# Mutating a minibinder against an HTH arsR-type domain-containing protein

Target, an HTH arsR-type domain-containing protein: MRKPEVFDTELQTLASFAKVISHPARLAILKYLAETKTCISGDISDSLPLSRTTVSQHLKELRDAGLIHGEIDGLKINYCLCGACIEEKLALFEQFFGEVRIAGNVCDGENCK

Starting binder: GPPNSFKGLARRYAPLLERAAERGDPELAGRIFFDFEDEADEVEPDEDADDAFDRIYDLIRDVFRRIAERQQ

Co-folded model of the target and the binder:
Amino acid sequence: MRKPEVFDTELQTLASFAKVISHPARLAILKYLAETKTCISGDISDSLPLSRTTVSQHLKELRDAGLIHGEIDGLKINYCLCGACIEEKLALFEQFFGEVRIAGNVCDGENCK
Amino acid sequence: GPPNSFKGLARRYAPLLERAAERGDPELAGRIFFDFEDEADEVEPDEDADDAFDRIYDLIRDVFRRIAERQQ
């Protein structure tokens, strides 16, 4: 039985976010949205090798994680990236691996192939 | 209970989008479209899913185009 709630919140947050971005299709969607000002989910599925259903599922995962938000921009649908959320998650990873990196129990460089 | 199929989903949402176009209401059109996406994630994928998404995507594009024409 998995018991994620016995770990502290920071570790759970890092693991949850890593799980969200562990899918190449989701990374491709984020990259597409970073390059595109406005679009509907159909435009994404027309531009990437993904079905309508698959794009819809990935968009939901990204929305639920707070990485994107759906909005209406004039007479267009926009899926905008949440810069604040992205920066928050990057900071958490940087902090976590920064602490690991400076820990005294690291291999010498010759043993870490 | 309600039919949980993509054909049924598109059939329910298309008239709502048409109504938003007739009212010239882009905020309503957008809300309806996002409601469609949210409900679509709860429907078990079936053979009609791509056609249903295509119908709604084509319609929302047409709705915004028609609203834009009314504002000119």

All structures and effects on binding described here were computed rather than measured.

Design 1. Changing D to N at position 41, in the binder's second helix, was predicted to be strongly beneficial. The aspartate had simply rested against target K60. Asparagine kept that contact and hydrogen-bonded to the target's S56 side chain and the backbone of S56 and Q57, while binder F6 gained a contact with target T53. An amide can donate hydrogen bonds as well as accept them, which probably suited this site better than a carboxylate. This design became the parent.

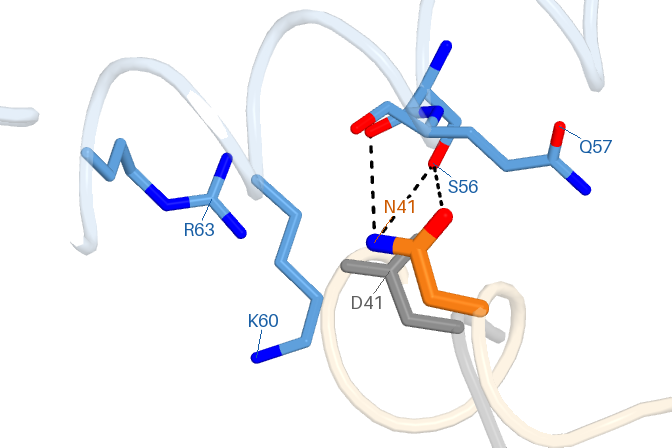
D to N at binder position 41, with the old side chain in gray, the new one in orange, and target S56, Q57, K60 and R63 in blue. Each close-up shows one of several predicted models, with close polar atoms joined by dashes; the discussion ignores those that don't recur across predictions.

Design 2. Two mutations in the third helix, Y to Q at position 57 and F to Y at position 64, were together predicted to be strongly deleterious. Y57 had lain across target I40, S41, G42 and R52 and hydrogen-bonded to S41, whereas glutamine reached only R52, with a hydrogen bond. Binder R61 also came close to that like-charged arginine, and N41 lost its bond to the backbone of target S56. Position 64 kept its partners, making position 57 the likelier cause, though neither mutation was isolated.

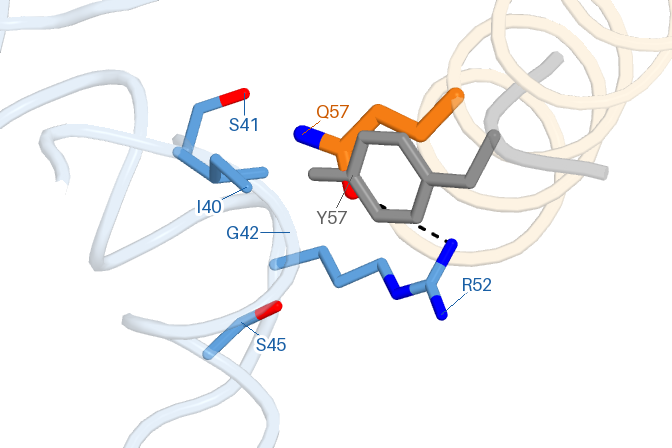
Y to Q at position 57, with target I40, S41, G42 and R52.

Design 3. Pairing F to H at position 53 with F to Y at position 64, both in the third helix, was predicted to be beneficial. Histidine stayed against target R52 and T53 but gave up S56, and Y64 lay on target L75, K76 and I77 as before. Binder E37 exchanged a hydrogen bond to target S41 for one to S56, and the backbones of binder A49 and D50 bonded to T53. The smaller ring may have let these polar groups settle, but the gain belonged to the pair. Both mutations were carried forward.

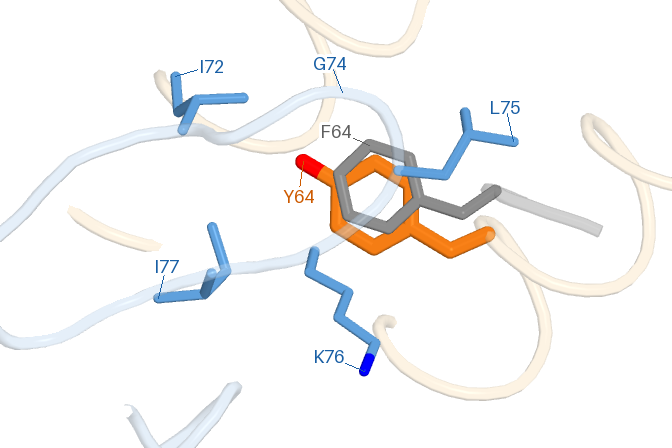
F to Y at position 64, beside target L75, K76 and I77.

Design 4. The prediction for E to L at position 27 plus F to V at position 34, in the second helix, was strongly deleterious. The binder could no longer be placed reliably, leaving no new contacts to interpret. In the parent, E27 had touched target I72, and F34 had spread over target G70, E71, I72, I77 and Y79. Valine was plausibly too small to cover that surface, although the leucine may also have contributed.

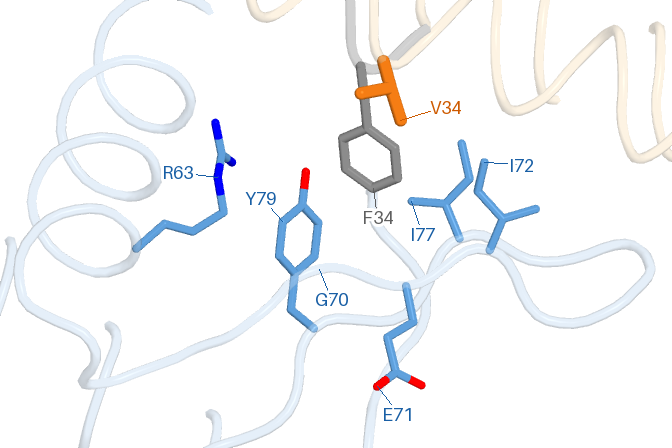
F to V at position 34, with target G70, E71, I72, I77 and Y79.

Design 5. On its own, F to I at position 33 in the second helix was predicted to be highly deleterious. F33 had leaned on target I77, and the mutant gave no trustworthy model of the complex. Hydrophobicity alone was apparently insufficient, perhaps because a beta-branched side chain could not reproduce the reach and flat face of a ring.

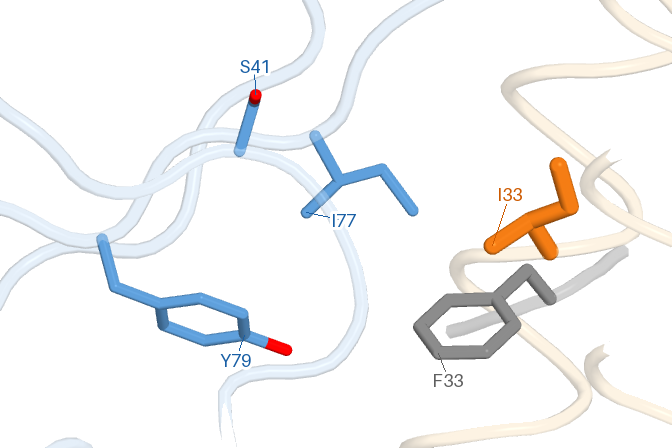
F to I at position 33, near target S41, I77 and Y79.

Design 6. Mutating Y to D at position 57 was predicted to be beneficial. In this parent the tyrosine touched only target R52, and aspartate turned that contact into a salt bridge. Binder E37 also paired with R52 as D54 let go of it, and binder D50 gained a hydrogen bond to the backbone of target T53. The negative charge, which glutamine had lacked in design 2, probably made aspartate the better partner for the arginine. The new parent carried N41, H53, D57 and Y64.

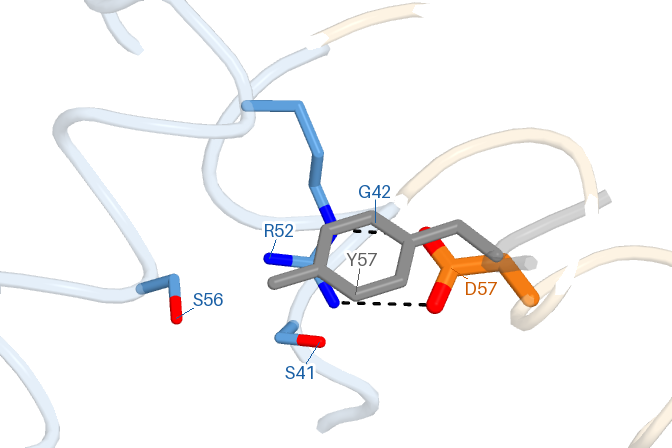
Y to D at position 57, with target S41, G42, R52 and S56.

Design 7. Combining E to K at position 27 with N to S at position 41 was predicted to be deleterious. Residue 27 only grazed target I72, whichever charge it carried. Serine kept the contact with target K60 but lost both of the asparagine's hydrogen bonds to target S56. Its shorter reach was the more plausible explanation, although an effect of the charge reversal could not be excluded.

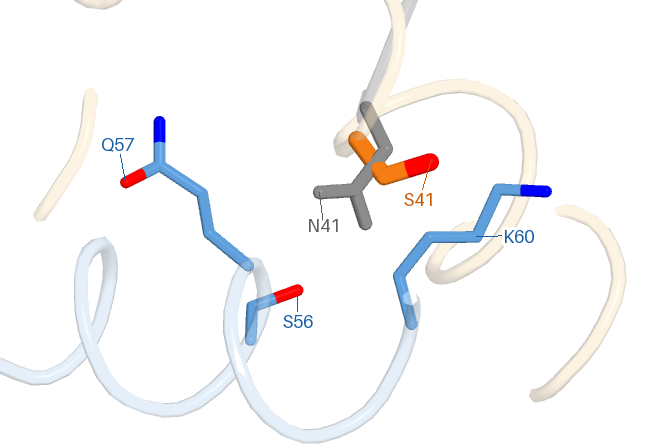
N to S at position 41, beside target S56, Q57 and K60.

Design 8. E to N at position 37 in the second helix, made with P to E at position 45 in the following loop, was predicted to be strongly deleterious. E37 had formed a salt bridge with target R52 and a hydrogen bond with target S56, and the shorter, uncharged asparagine made neither. Residue 45 still met target T53, but the backbone of binder D50 lost its bond to that threonine. Either the missing carboxylate or a more flexible loop could have been responsible.

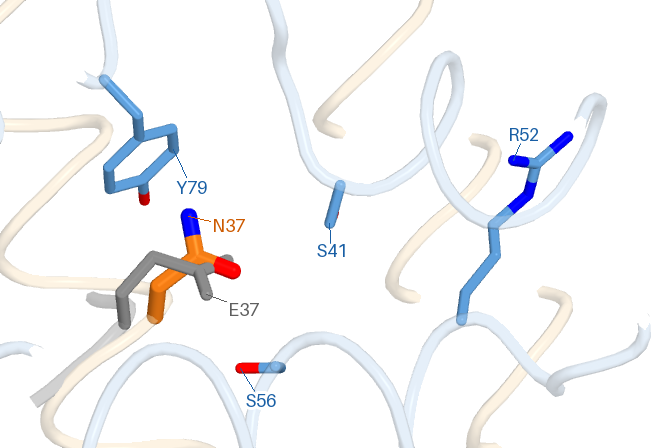
E to N at position 37, with target S41, R52, S56 and Y79.

Design 9. A neutral effect was predicted for P to W at position 26, early in the second helix. Proline had touched only target L75, while tryptophan also covered I72 and G74, and binder F34 regained its contact with I72. The added packing brought no evident advantage, and the parent was retained.

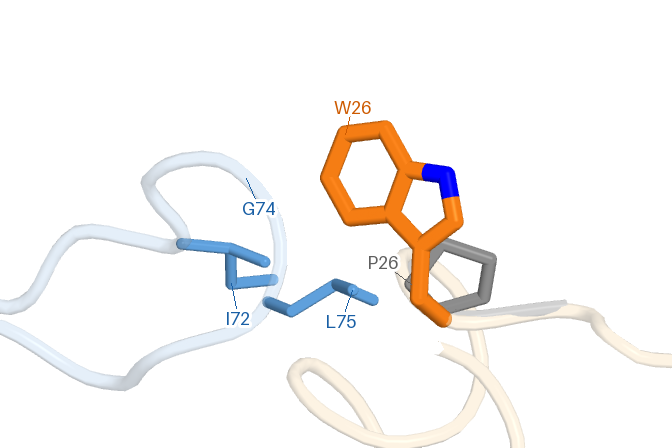
P to W at position 26, beside target I72, G74 and L75.

Design 10. The single mutation E to S at position 37 was predicted to be strongly deleterious. Serine scarcely reached target S56, losing the hydrogen bond there as well as the salt bridge to target R52. With the loop sequence untouched this time, the result suggested that glutamate's length and charge mattered in their own right.

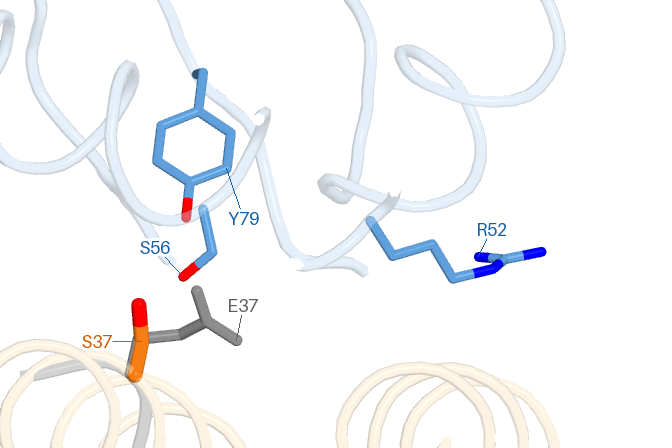
E to S at position 37, with target R52, S56 and Y79.

Design 11. Reverting Y to F at position 64 was predicted to be neutral. Both rings lay against target L75, K76 and I77, so the hydroxyl appeared dispensable. This pointed toward the histidine as the useful mutation in design 3. The parent kept Y64.

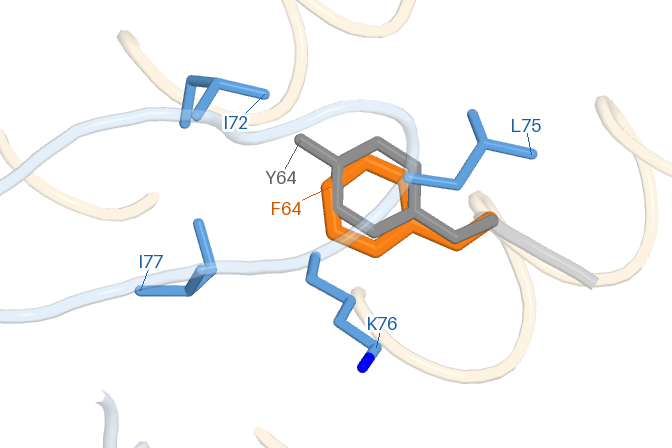
Y to F at position 64, against target L75, K76 and I77.

Design 12. The complementary reversion, H to F at position 53, was predicted to be deleterious. Phenylalanine kept target R52 and T53 and recovered S56, but the backbone of binder D50 lost its hydrogen bond to T53. This isolated a preference for histidine, possibly because the larger, nonpolar ring disturbed the polar contacts around that threonine.

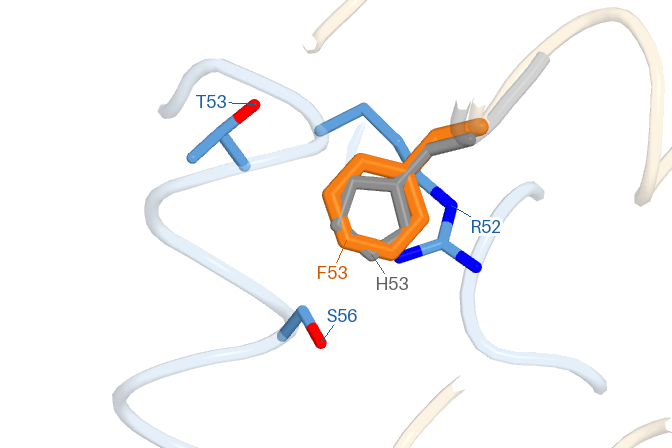
H to F at position 53, with target R52, T53 and S56.

Design 13. For F to Y at position 34, the predicted effect was deleterious. Tyrosine preserved the packing against target G70, E71, I77 and Y79 and added hydrogen bonds to the backbone of target E71 and N78. The contacts therefore did not explain the loss. Conceivably, stripping water from the hydroxyl cost more than its new bonds returned.

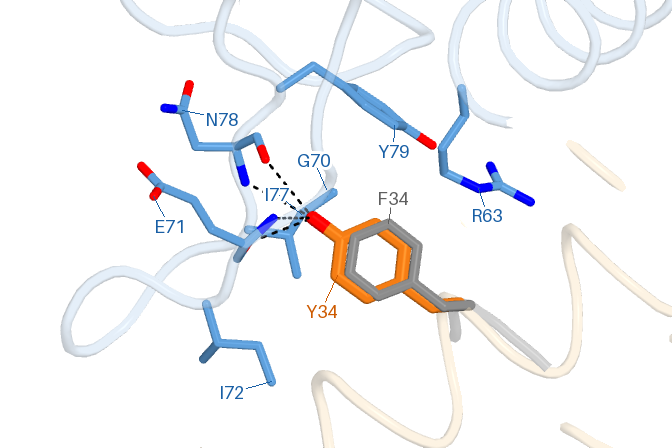
F to Y at position 34, with target G70, E71, I77, N78 and Y79.

Design 14. Changing D to S at position 50, near the start of the third helix, was predicted to be highly deleterious. D50 had used both its backbone and its side chain to hydrogen-bond with target T53. Serine hardly touched the threonine, and binder H53 also left it, gaining a bond to target R52. The aspartate seemed to anchor this end of the helix.

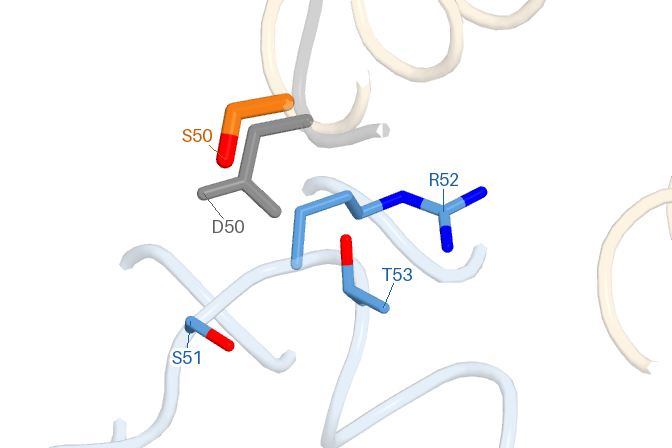
D to S at position 50, beside target S51, R52 and T53.

Design 15. F to E at position 34 was predicted to be strongly deleterious. No dependable bound arrangement emerged. The parent's ring had covered target G70, E71, I77 and Y79, and a carboxylate was presumably ill suited to a partly hydrophobic patch that already included an acidic residue.

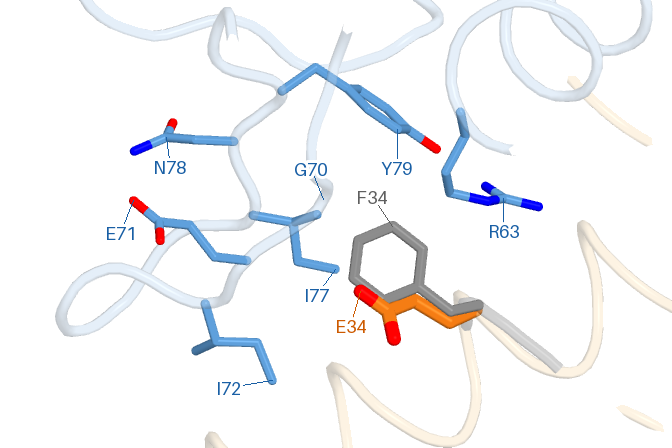
F to E at position 34, near target R63, G70, E71, I77 and Y79.

Design 16. A strongly deleterious effect was predicted for G to L at position 30, in the second helix. Glycine had only brushed target I72 and I77, whereas leucine pressed against both. One turn along, binder F34 lost target E71 and picked up R63. The added bulk may have pushed that ring out of its preferred seat.

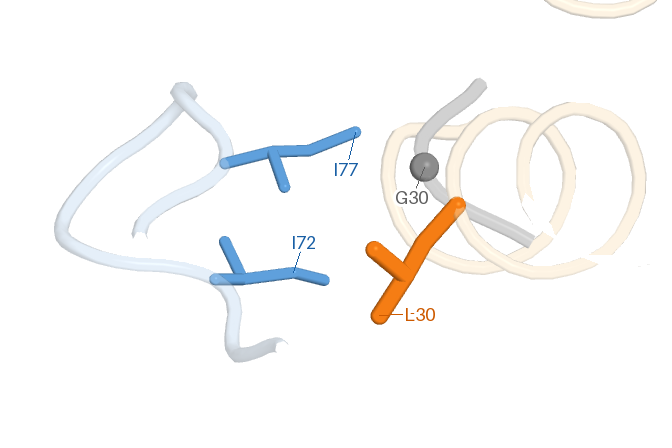
G to L at position 30, with target I72 and I77.

Design 17. Mutating P to R at position 26 was predicted to be highly deleterious. Arginine gave up the proline's contact with target L75, instead lying against I72 and hydrogen-bonding to the backbone of G74. Binder A68 now touched L75. Since the tolerated tryptophan had kept hold of L75, nonpolar packing from position 26 may have mattered, or the new positive charge may have been unwelcome.

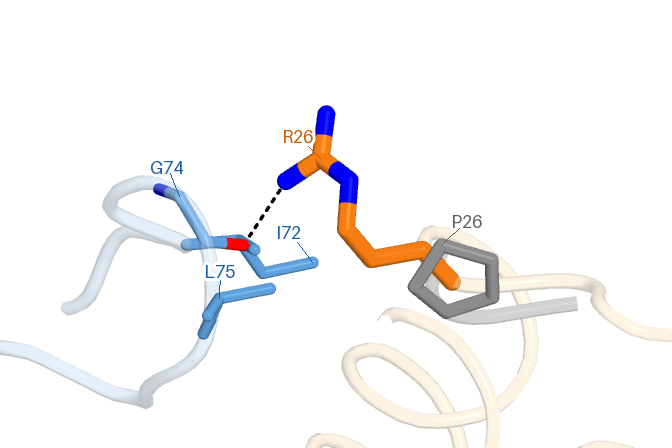
P to R at position 26, beside target I72, G74 and L75.

Design 18. F to Y at position 33 was predicted to be neutral. The ring stayed on target I77, and both the new tyrosine and binder H53 gained hydrogen bonds to target R52, without clear benefit. Set beside the isoleucine in design 5, this suggested that the aromatic ring was the important feature. The mutation was not carried forward.

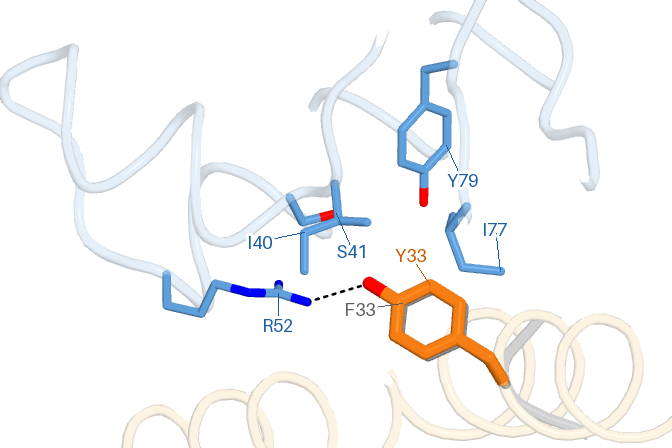
F to Y at position 33, with target I40, S41, R52, I77 and Y79.

The best binder overall was design 6, which carried D to N at position 41, F to H at position 53, Y to D at position 57 and F to Y at position 64. It was predicted to be far better than the starting binder, and its interface was modelled with confidence.

Final binder: GPPNSFKGLARRYAPLLERAAERGDPELAGRIFFDFEDEANEVEPDEDADDAHDRIDDLIRDVYRRIAERQQ

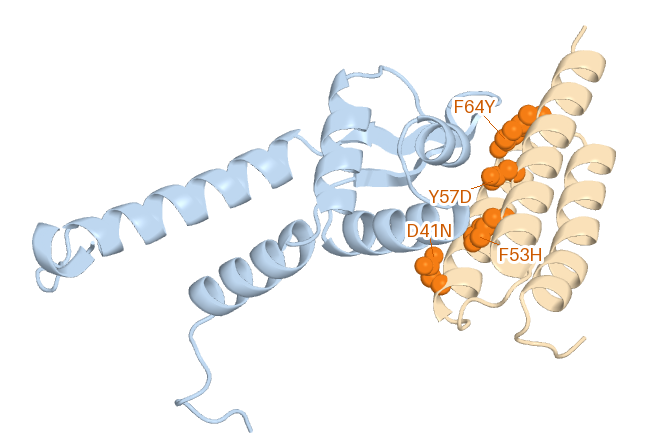
The final complex, with the target in pale blue, the binder in pale orange, and side chains that differ from the start as orange spheres.

Against the target's R52, T53 and S56, the predictions favored polar side chains with suitable reach and charge. Binder E37 and D57 paired with R52, E37 and the amide of N41 bonded to S56, and D50 held T53, with histidine preferred to phenylalanine at neighboring position 53. Every design that shortened residue 37, 41 or 50 fared worse. Binder D38 also paired with target R63, though it was never varied.

Around the target's L75, I77 and Y79, the predictions favored aromatic packing: phenylalanine at binder position 34, and either phenylalanine or tyrosine at 33 and 64, with glycine at 30 and proline or tryptophan at 26. They argued against arginine at 26, bulk at 30, isoleucine at 33, and a hydroxyl or negative charge at 34. Extra contacts on this surface brought no predicted gain, so preserving the fit of the existing rings appeared to matter more than adding to them.